Scientist: A tyrosine lies at the edge of a hydrophobic patch on our target, a bacterial response regulatory domain-containing protein, and an 88-residue helical minibinder is modelled against it.

The target sequence is: MNELSIILLVEDNPDDAELIQYAFEKADIRNPLVIVTDGDAAVDYIGRTGAYADRSGLPLPELILLDLKLPRRSGLEVLSFIRQHEPTRHTPVVVLTSSDQEADIRRSYERGANSFLVKPIGRDGLIDMARALKAYWIKLNHGVAL

The starting binder is: SFEELKSLFEKFIEAYENATEDNIDEILEKAKELQKEMQEKEIEIIEEYVKQEGGENGKEAASIQAQALLLMFLFYILYVKLEEKYVQ

In silico complex, binder last:
């Protein structure tokens, strides 16, 4: 993954989206951060349908940050779509949630989530996580051309 | 429990390094079992460190959660590479 690769953030809470955006800026993550605010928009963006049908031939996200609690289509339904959609079936998905219940975490893993990030984390903590994501991503990108 | 997660990841790395066309089915099955164990350890880490409120441990909890996230990411990327190399 390089600095031109798209990161998709699926988050309906504008304060949380703004905080993540701030943390990515502070971690010097230069990838385009596309933000969609509900599950139907997420599926349309990833599927290149609906409002995003004119994106045929444009790159898809190489990392997806996905809130479980979304209006319209739920985060778990979006996750199932991502894994069933051939172009994104291997795309890394980090689930962002304010839910710390074990059942929600297990359901996400059953649907193909790669890992969890439980909110709220203070601003400094989220910056540290963004820096860790960037550092690991750079290390892996030496051998991974996604 | 973070040390246990690291130990499971190291077992996967050993399996990954020993993979061949002759043993790939066994390696992938072992990797799936290790993934399930790693997922359980990540849940334990969340329960142990992230749920500790009060903010005084917030930076340590965030660091541990970030490190766990990184191991889960690396596992997944390498698993996909392994599957693409031998199963296509």
């Amino acid at each position: 993954m390089n600095e031109l690769s798209i990161i998709l953030l699926v988050e309906d809470n504008p304060d949380d989206a703004e905080l993540i955006q701030y943390a990515f800026e502070k971690a010097d993550i230069r990838n385009p951060l596309v933000i969609v605010t509900d599950g139907d928009a997420a599926v349309d963006y990833i599927g290149r349908t609906g409002a995003y049908a004119d994106r045929s031939g444009l790159p898809l996200p190489e990392l997806i940050l996905l809130d479980l609690k979304l209006p319209r289509r739920s985060g778990l339904e979006v996750l199932s779509f991502i894994r069933q959609h051939e172009p994104t079936r291997h795309t890394p998905v980090v689930v962002l949630t304010s839910s710390d219940q074990e059942a929600d975490i297990r359901r996400s893993y059953e649907r193909g989530a790669n890992s969890f990030l439980v909110k709220p984390i203070g601003r400094d903590g989220l910056i540290d996580m963004a820096r860790a994501l960037k550092a690991y991503w750079i290390k892996l990108n030496h051998g991974v051309a996604l | 429990s973070f040390e246990e997660l690291k130990s499971l990841f190291e077992k996967f790395i050993e399996a990954y390094e020993n993979a061949t066309e002759d043993n790939i089915d066994e390696i992938l099955e072992k990797a799936k079992e290790l993934q399930k164990e790693m997922q359980e350890k990540e849940i334990e880490i969340i329960e142990e460190y992230v749920k500790q409120e009060g903010g005084e441990n917030g930076k340590e909890a965030a660091s541990i959660q970030a490190q766990a996230l990184l191991l889960m990411f690396l596992f997944y990327i390498l698993y996909v590479k392994l599957e693409e190399k031998y199963v296509q």

Colleague: All structures and binding effects here are computed, and only experiments could confirm them. Each mutant is compared with the parent, meaning the best design so far.

Scientist: How does binding shift, if at all, with I to H at position 77?

Colleague: It shifts upward in the prediction, so this mutant becomes the parent. Both side chains rest on target L140 from the binder's third helix. Elsewhere, binder N57 gains hydrogen bonds to the target backbone at V118 and P120 and touches I121, while binder L70 leaves target A132. The local contact doesn't explain the gain.

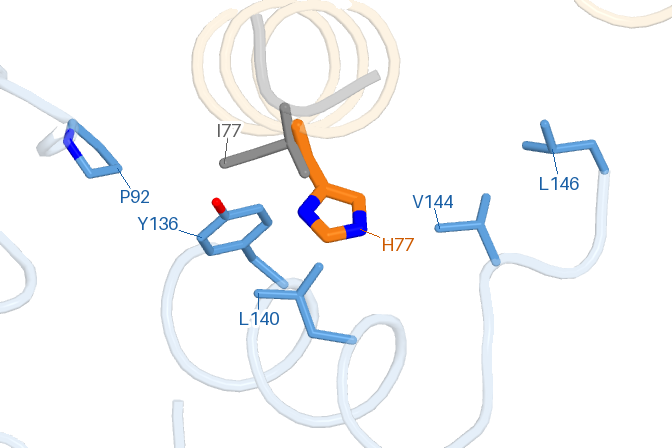
I to H at position 77, with the old side chain gray, the new one orange and target residues, including Y136 and L140, blue. Dashes in these pictures mark polar contacts in a single prediction; the text counts only contacts that most of the models share.

Scientist: What's the verdict on E to D at position 40?

Colleague: Neutral. Predicted binding is about the same, and the parent stays. The shorter acid, on the second helix, keeps the salt bridge to target R106 and no longer sits near the like charge of target E102. Either length seems to serve.

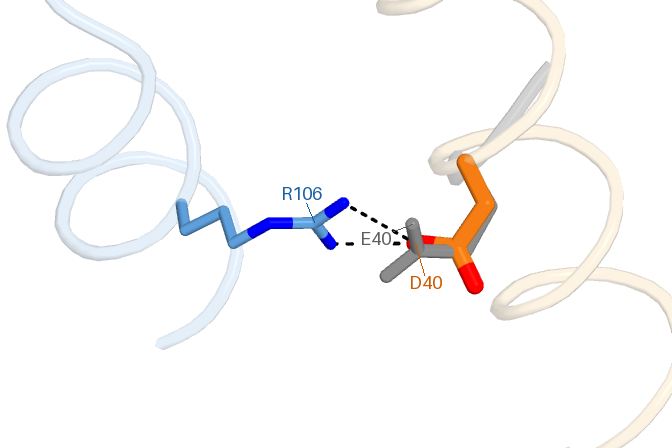
E to D at position 40, beside target R106.

Scientist: Would E to L at position 42 make the binder better?

Colleague: Probably not; it looks far worse in the prediction. This second-helix glutamate hydrogen-bonds to target Y109 and S115, which leucine's side chain cannot do. The mutant has no reliable placement on the target, suggesting that those bonds help anchor the helix.

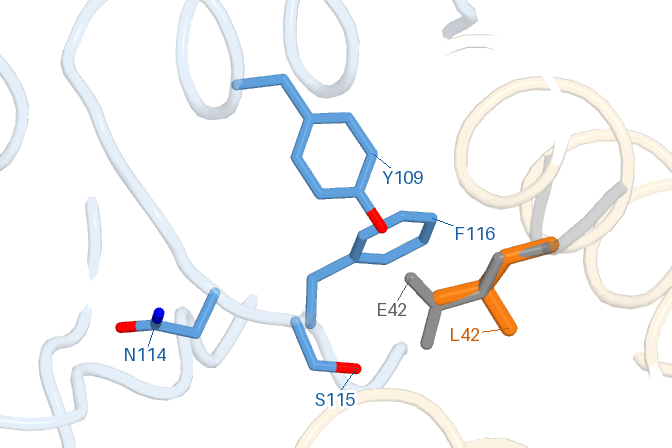
E to L at position 42, with target Y109 and S115.

Scientist: Does F to A at position 73 give the target a stronger partner than the parent?

Colleague: No, a weaker one is predicted. From the third helix, phenylalanine reaches a largely hydrophobic patch that includes target L63, P92, V94, L133 and Y136. Alanine only grazes target L140, probably leaving that patch underfilled.

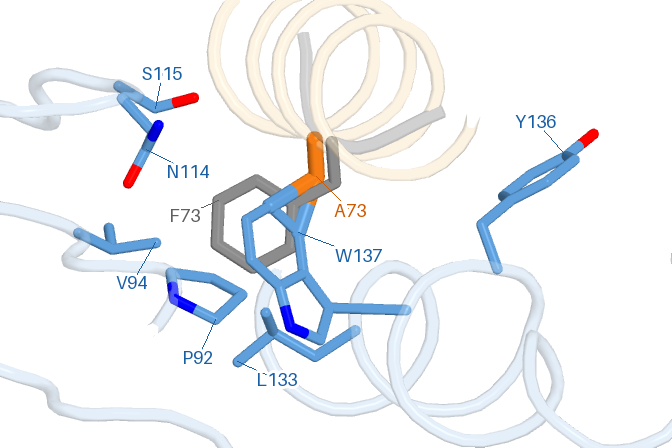
F to A at position 73, among target P92, V94, L133 and Y136.

Scientist: Up, down or flat: binding after I to L at position 46?

Colleague: Flat, as modelled, so the parent stays. Both isomers touch target V118 from the second helix, and leucine adds target F116. Binder N57 loses its contacts with no net penalty, a reason for caution in crediting them for any outcome.

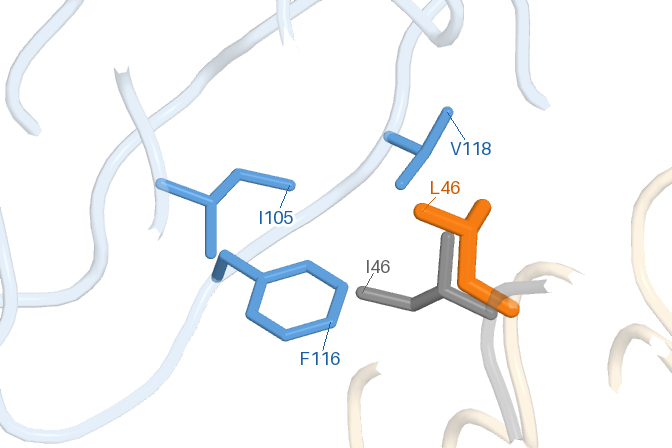
I to L at position 46, near target I105, F116 and V118.

Scientist: Does binding shift with Q to I at position 65?

Colleague: It is predicted to shift sharply downward. This third-helix glutamine lies against target L117 and hydrogen-bonds to the backbone of target V118. Isoleucine has no amide to offer that strand, which may be why no convincing complex emerges.

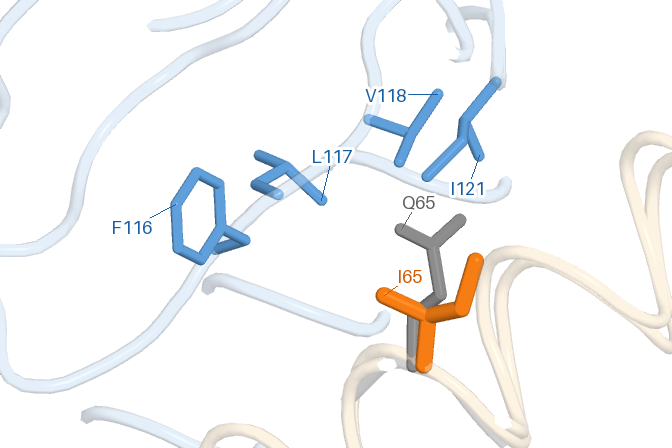
Q to I at position 65, by target L117 and V118.

Scientist: What's the verdict on S to M at position 63?

Colleague: Unfavourable, with weaker binding expected. The serine, on the third helix, just brushes target D128, whereas methionine presses against it. Covering a carboxylate with a greasy side chain may cost it water without supplying a polar partner.

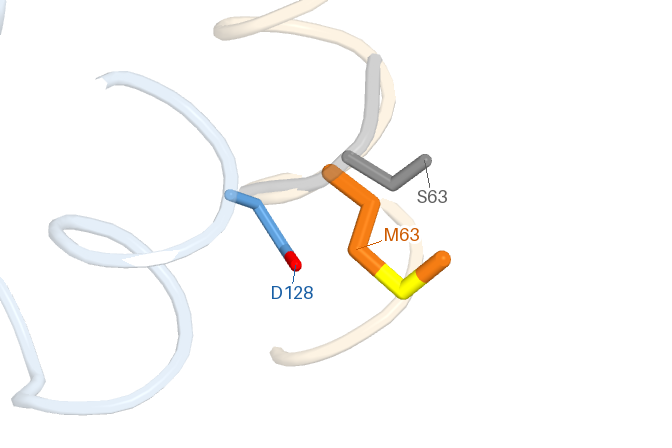
S to M at position 63, opposite target D128.

Scientist: Would Q to L at position 39, E to F at position 42 and L to Y at position 70 together improve the binder?

Colleague: Probably not; the computed result is far worse. In the parent, Q39 touches target Y109, E42 bonds to target Y109 and S115, and L70 leans on target Y136. The mutant can't be placed with confidence. Losing the glutamate is a plausible cause, given how leucine fares there, but the three effects aren't separated.

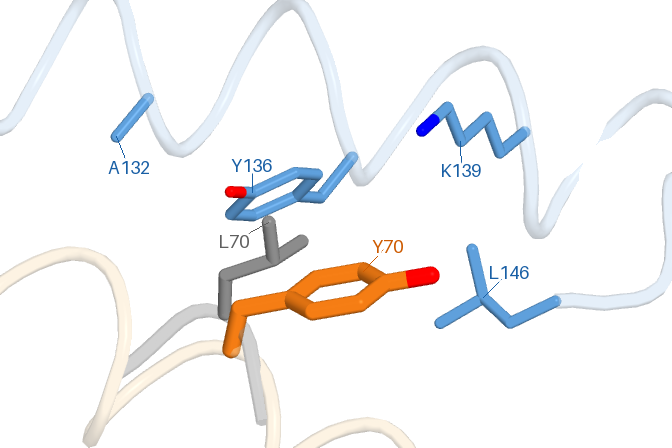
L to Y at position 70, with target A132, Y136 and K139.

Scientist: Does H to W at position 77 make a stronger partner?

Colleague: No, a weaker one, by the prediction. Tryptophan meets target L140 just as histidine does, and the second helix even gains contact with target F116. Histidine outranks both isoleucine and tryptophan, so a compact polar ring may suit this spot, though the contacts don't show why.

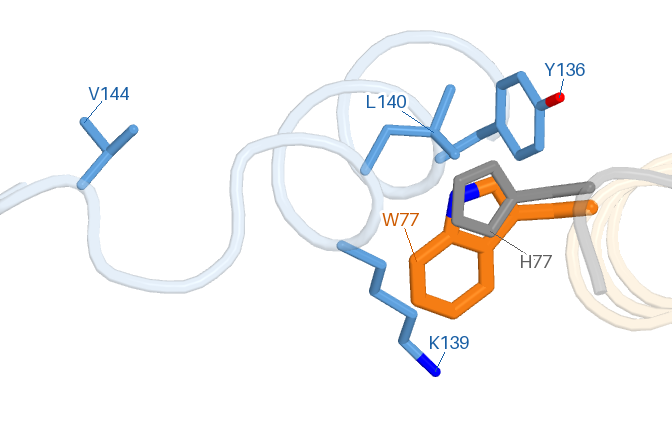
H to W at position 77, near target K139, L140 and V144.

Scientist: Up, down or flat after Q to L at position 39 alone?

Colleague: Far down, in the model. Both residues lie against target Y109 from the second helix, so that contact doesn't account for the size of the drop. Glutamine's polar tip may matter. This substitution could also contribute to the triple mutant's poor result.

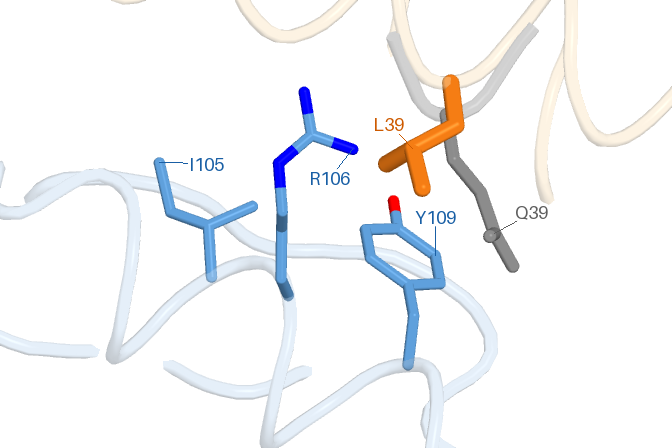
Q to L at position 39, beside target R106 and Y109.

Scientist: How does binding respond to E to Q at position 40?

Colleague: The estimate shifts downward. Glutamine removes the repulsion from target E102, but the salt bridge to target R106 becomes a plain hydrogen bond. Since aspartate keeps the bridge and holds level, the negative charge appears to be what counts.

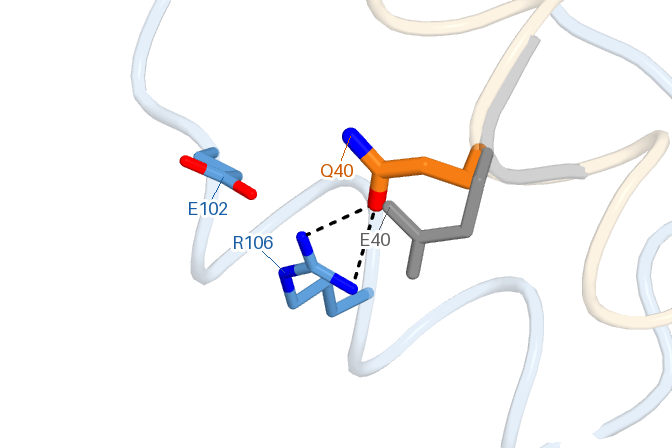
E to Q at position 40, with target E102 and R106.

Scientist: What's the verdict on I to F at position 13?

Colleague: Unfavourable: predicted binding weakens. This first-helix position touches target L146 with either side chain. The larger ring might disturb how the binder's helices fit together, but the contacts leave the cause open.

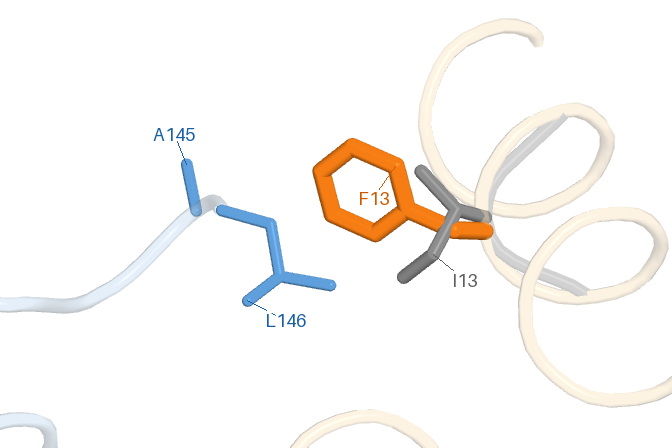
I to F at position 13, near target A145 and L146.

Scientist: Would combining E to W at position 40, G to M at position 55 and S to Y at position 63 help?

Colleague: Probably not; it is predicted to be far worse, with no dependable bound arrangement. Tryptophan cannot keep the salt bridge to target R106. Binder G55, in a loop, and S63 only skim target P120 and D128 respectively, and may lack room for bulky replacements. No single substitution can take the blame.

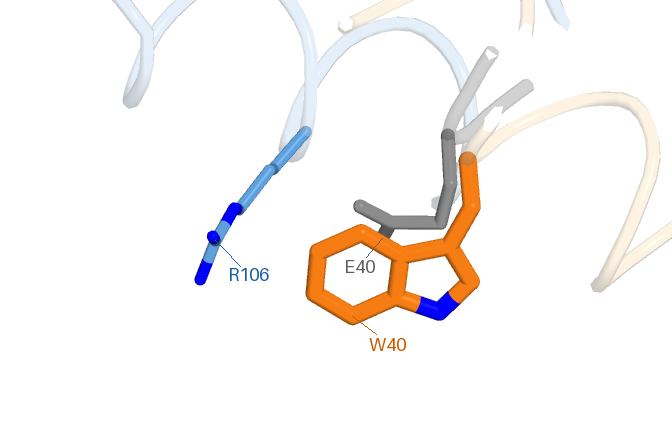
E to W at position 40, beside target R106.

Scientist: Does Q to A at position 65 give a stronger partner than the parent?

Colleague: No, a much weaker one is expected. Alanine can't make glutamine's bond to the backbone of target V118, and again the binder's placement is uncertain. With both a small and a larger nonpolar residue faring badly, the missing hydrogen bond is a likelier cause than crowding.

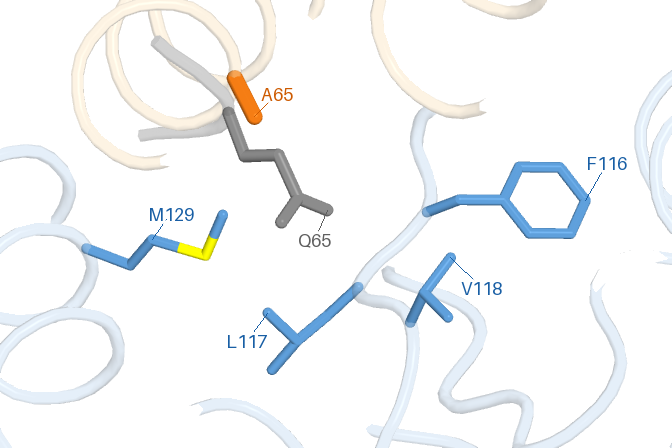
Q to A at position 65, with target L117, V118 and M129.

Scientist: Up, down or flat with L to H at position 70?

Colleague: Down, as computed. Leucine rests on target Y136 from the third helix; histidine keeps that contact and also reaches target A135 and K139. Touching more residues needn't mean fitting better, and this face of the target helix may prefer a nonpolar partner.

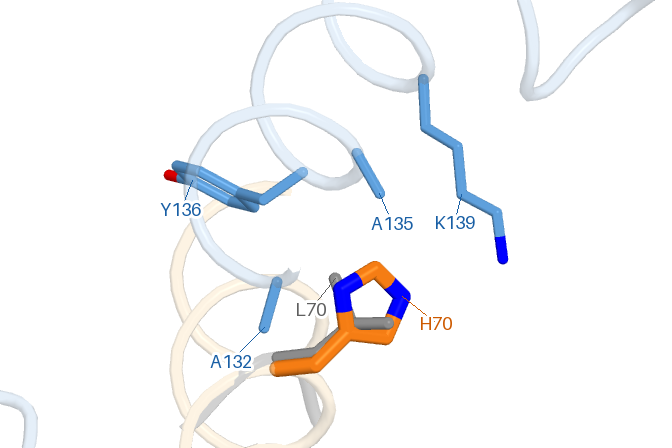
L to H at position 70, against target A135, Y136 and K139.

Scientist: Which way does binding shift, if at all, with Y to H at position 76?

Colleague: Upward, according to the prediction, and this mutant is the new parent. Tyrosine, on the third helix, bonds to target H90 through both its backbone and its side chain, and touches target N114. Histidine keeps the backbone bond, adds a hydrogen bond to N114 and meets target P92. The smaller ring seems to fit these loops more closely.

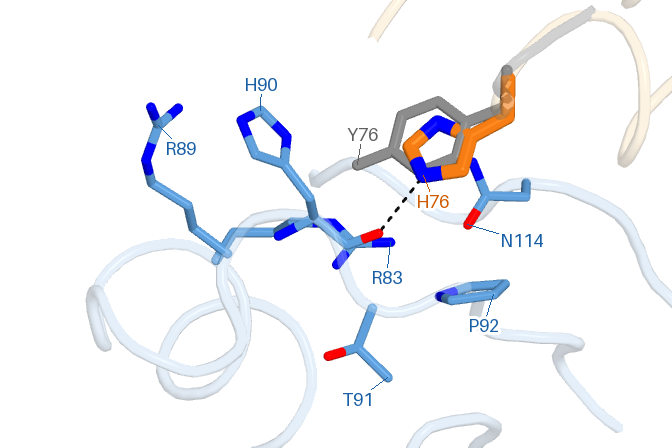
Y to H at position 76, among target H90, P92 and N114.

Scientist: What's the verdict on E to L at position 47, F to L at position 73 and V to R at position 80 together?

Colleague: Favourable: predicted binding improves, and all three carry forward. On the second helix, L47 replaces a like-charge encounter with target E102 by packing against it. On the third, L73 covers less than phenylalanine but holds target V94 and Y136, which alanine doesn't. Binder R80 touches target H90, as valine does, and adds a hydrogen bond. Relieved repulsion and the new bond may both help, but no mutant isolates either.

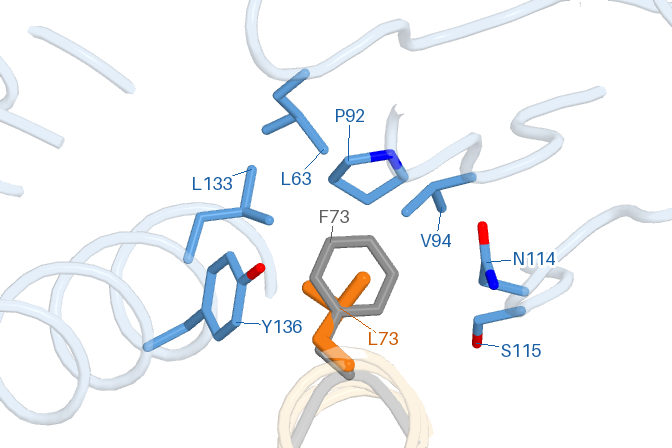
F to L at position 73, with target V94, L133 and Y136.

Scientist: Would E to R at position 53 make the binder better?

Colleague: Probably, yes; the prediction improves, and the substitution is kept. Both residues touch target I121 from the second helix, but arginine also forms a salt bridge with target D100. Offering a positive charge to that acidic loop residue likely explains the gain.

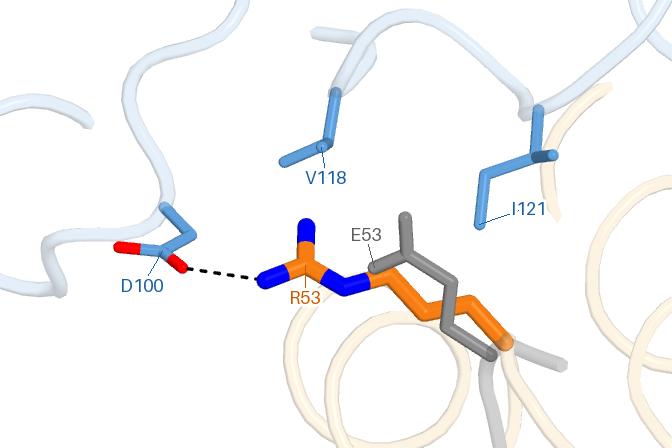
E to R at position 53, near target D100 and I121.

Scientist: Which design ranks highest overall?

Colleague: That one, which differs from the start by L47, R53, L73, H76, H77 and R80. It is predicted to bind far better than the starting design, with a confidently modelled interface.

Its sequence is: SFEELKSLFEKFIEAYENATEDNIDEILEKAKELQKEMQEKEIEIILEYVKQRGGENGKEAASIQAQALLLMLLFHHLYRKLEEKYVQ

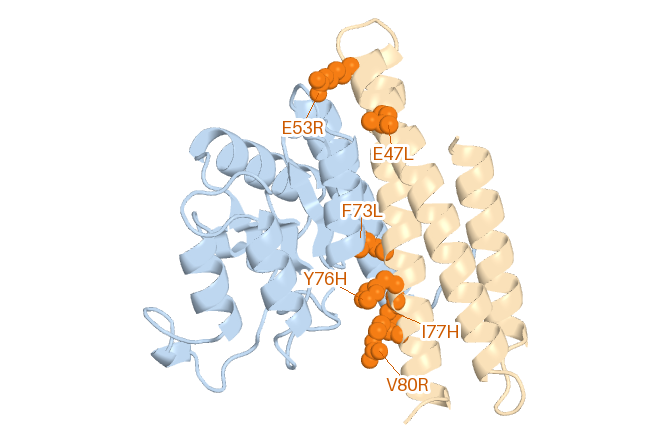
The whole final complex, with the target pale blue, the binder pale orange and side chains that differ from the start as orange spheres.

Scientist: So what does this target want from a binder?

Colleague: The predictions favour polar anchors around a hydrophobic centre, carried mainly by the binder's second and third helices. The most sensitive binder residues are Q39 against target Y109, E42 bonding to target Y109 and S115, and Q65 bonding to the backbone of target V118. Nonpolar side chains suit binder positions 46, 70 and 73, with isoleucine or leucine at 46, leucine at 70 and something larger than alanine at 73. Histidine ranks best of those tried at 76 and 77.

They also favour matched charges: an acid at binder position 40 for target R106, and arginine at 53 for target D100. Binder L47, L73 and R80 are supported only as a set. The things to avoid are nonpolar replacements for the anchors, loss of the charge at 40, and bulkier side chains at binder positions 13, 63 and 77.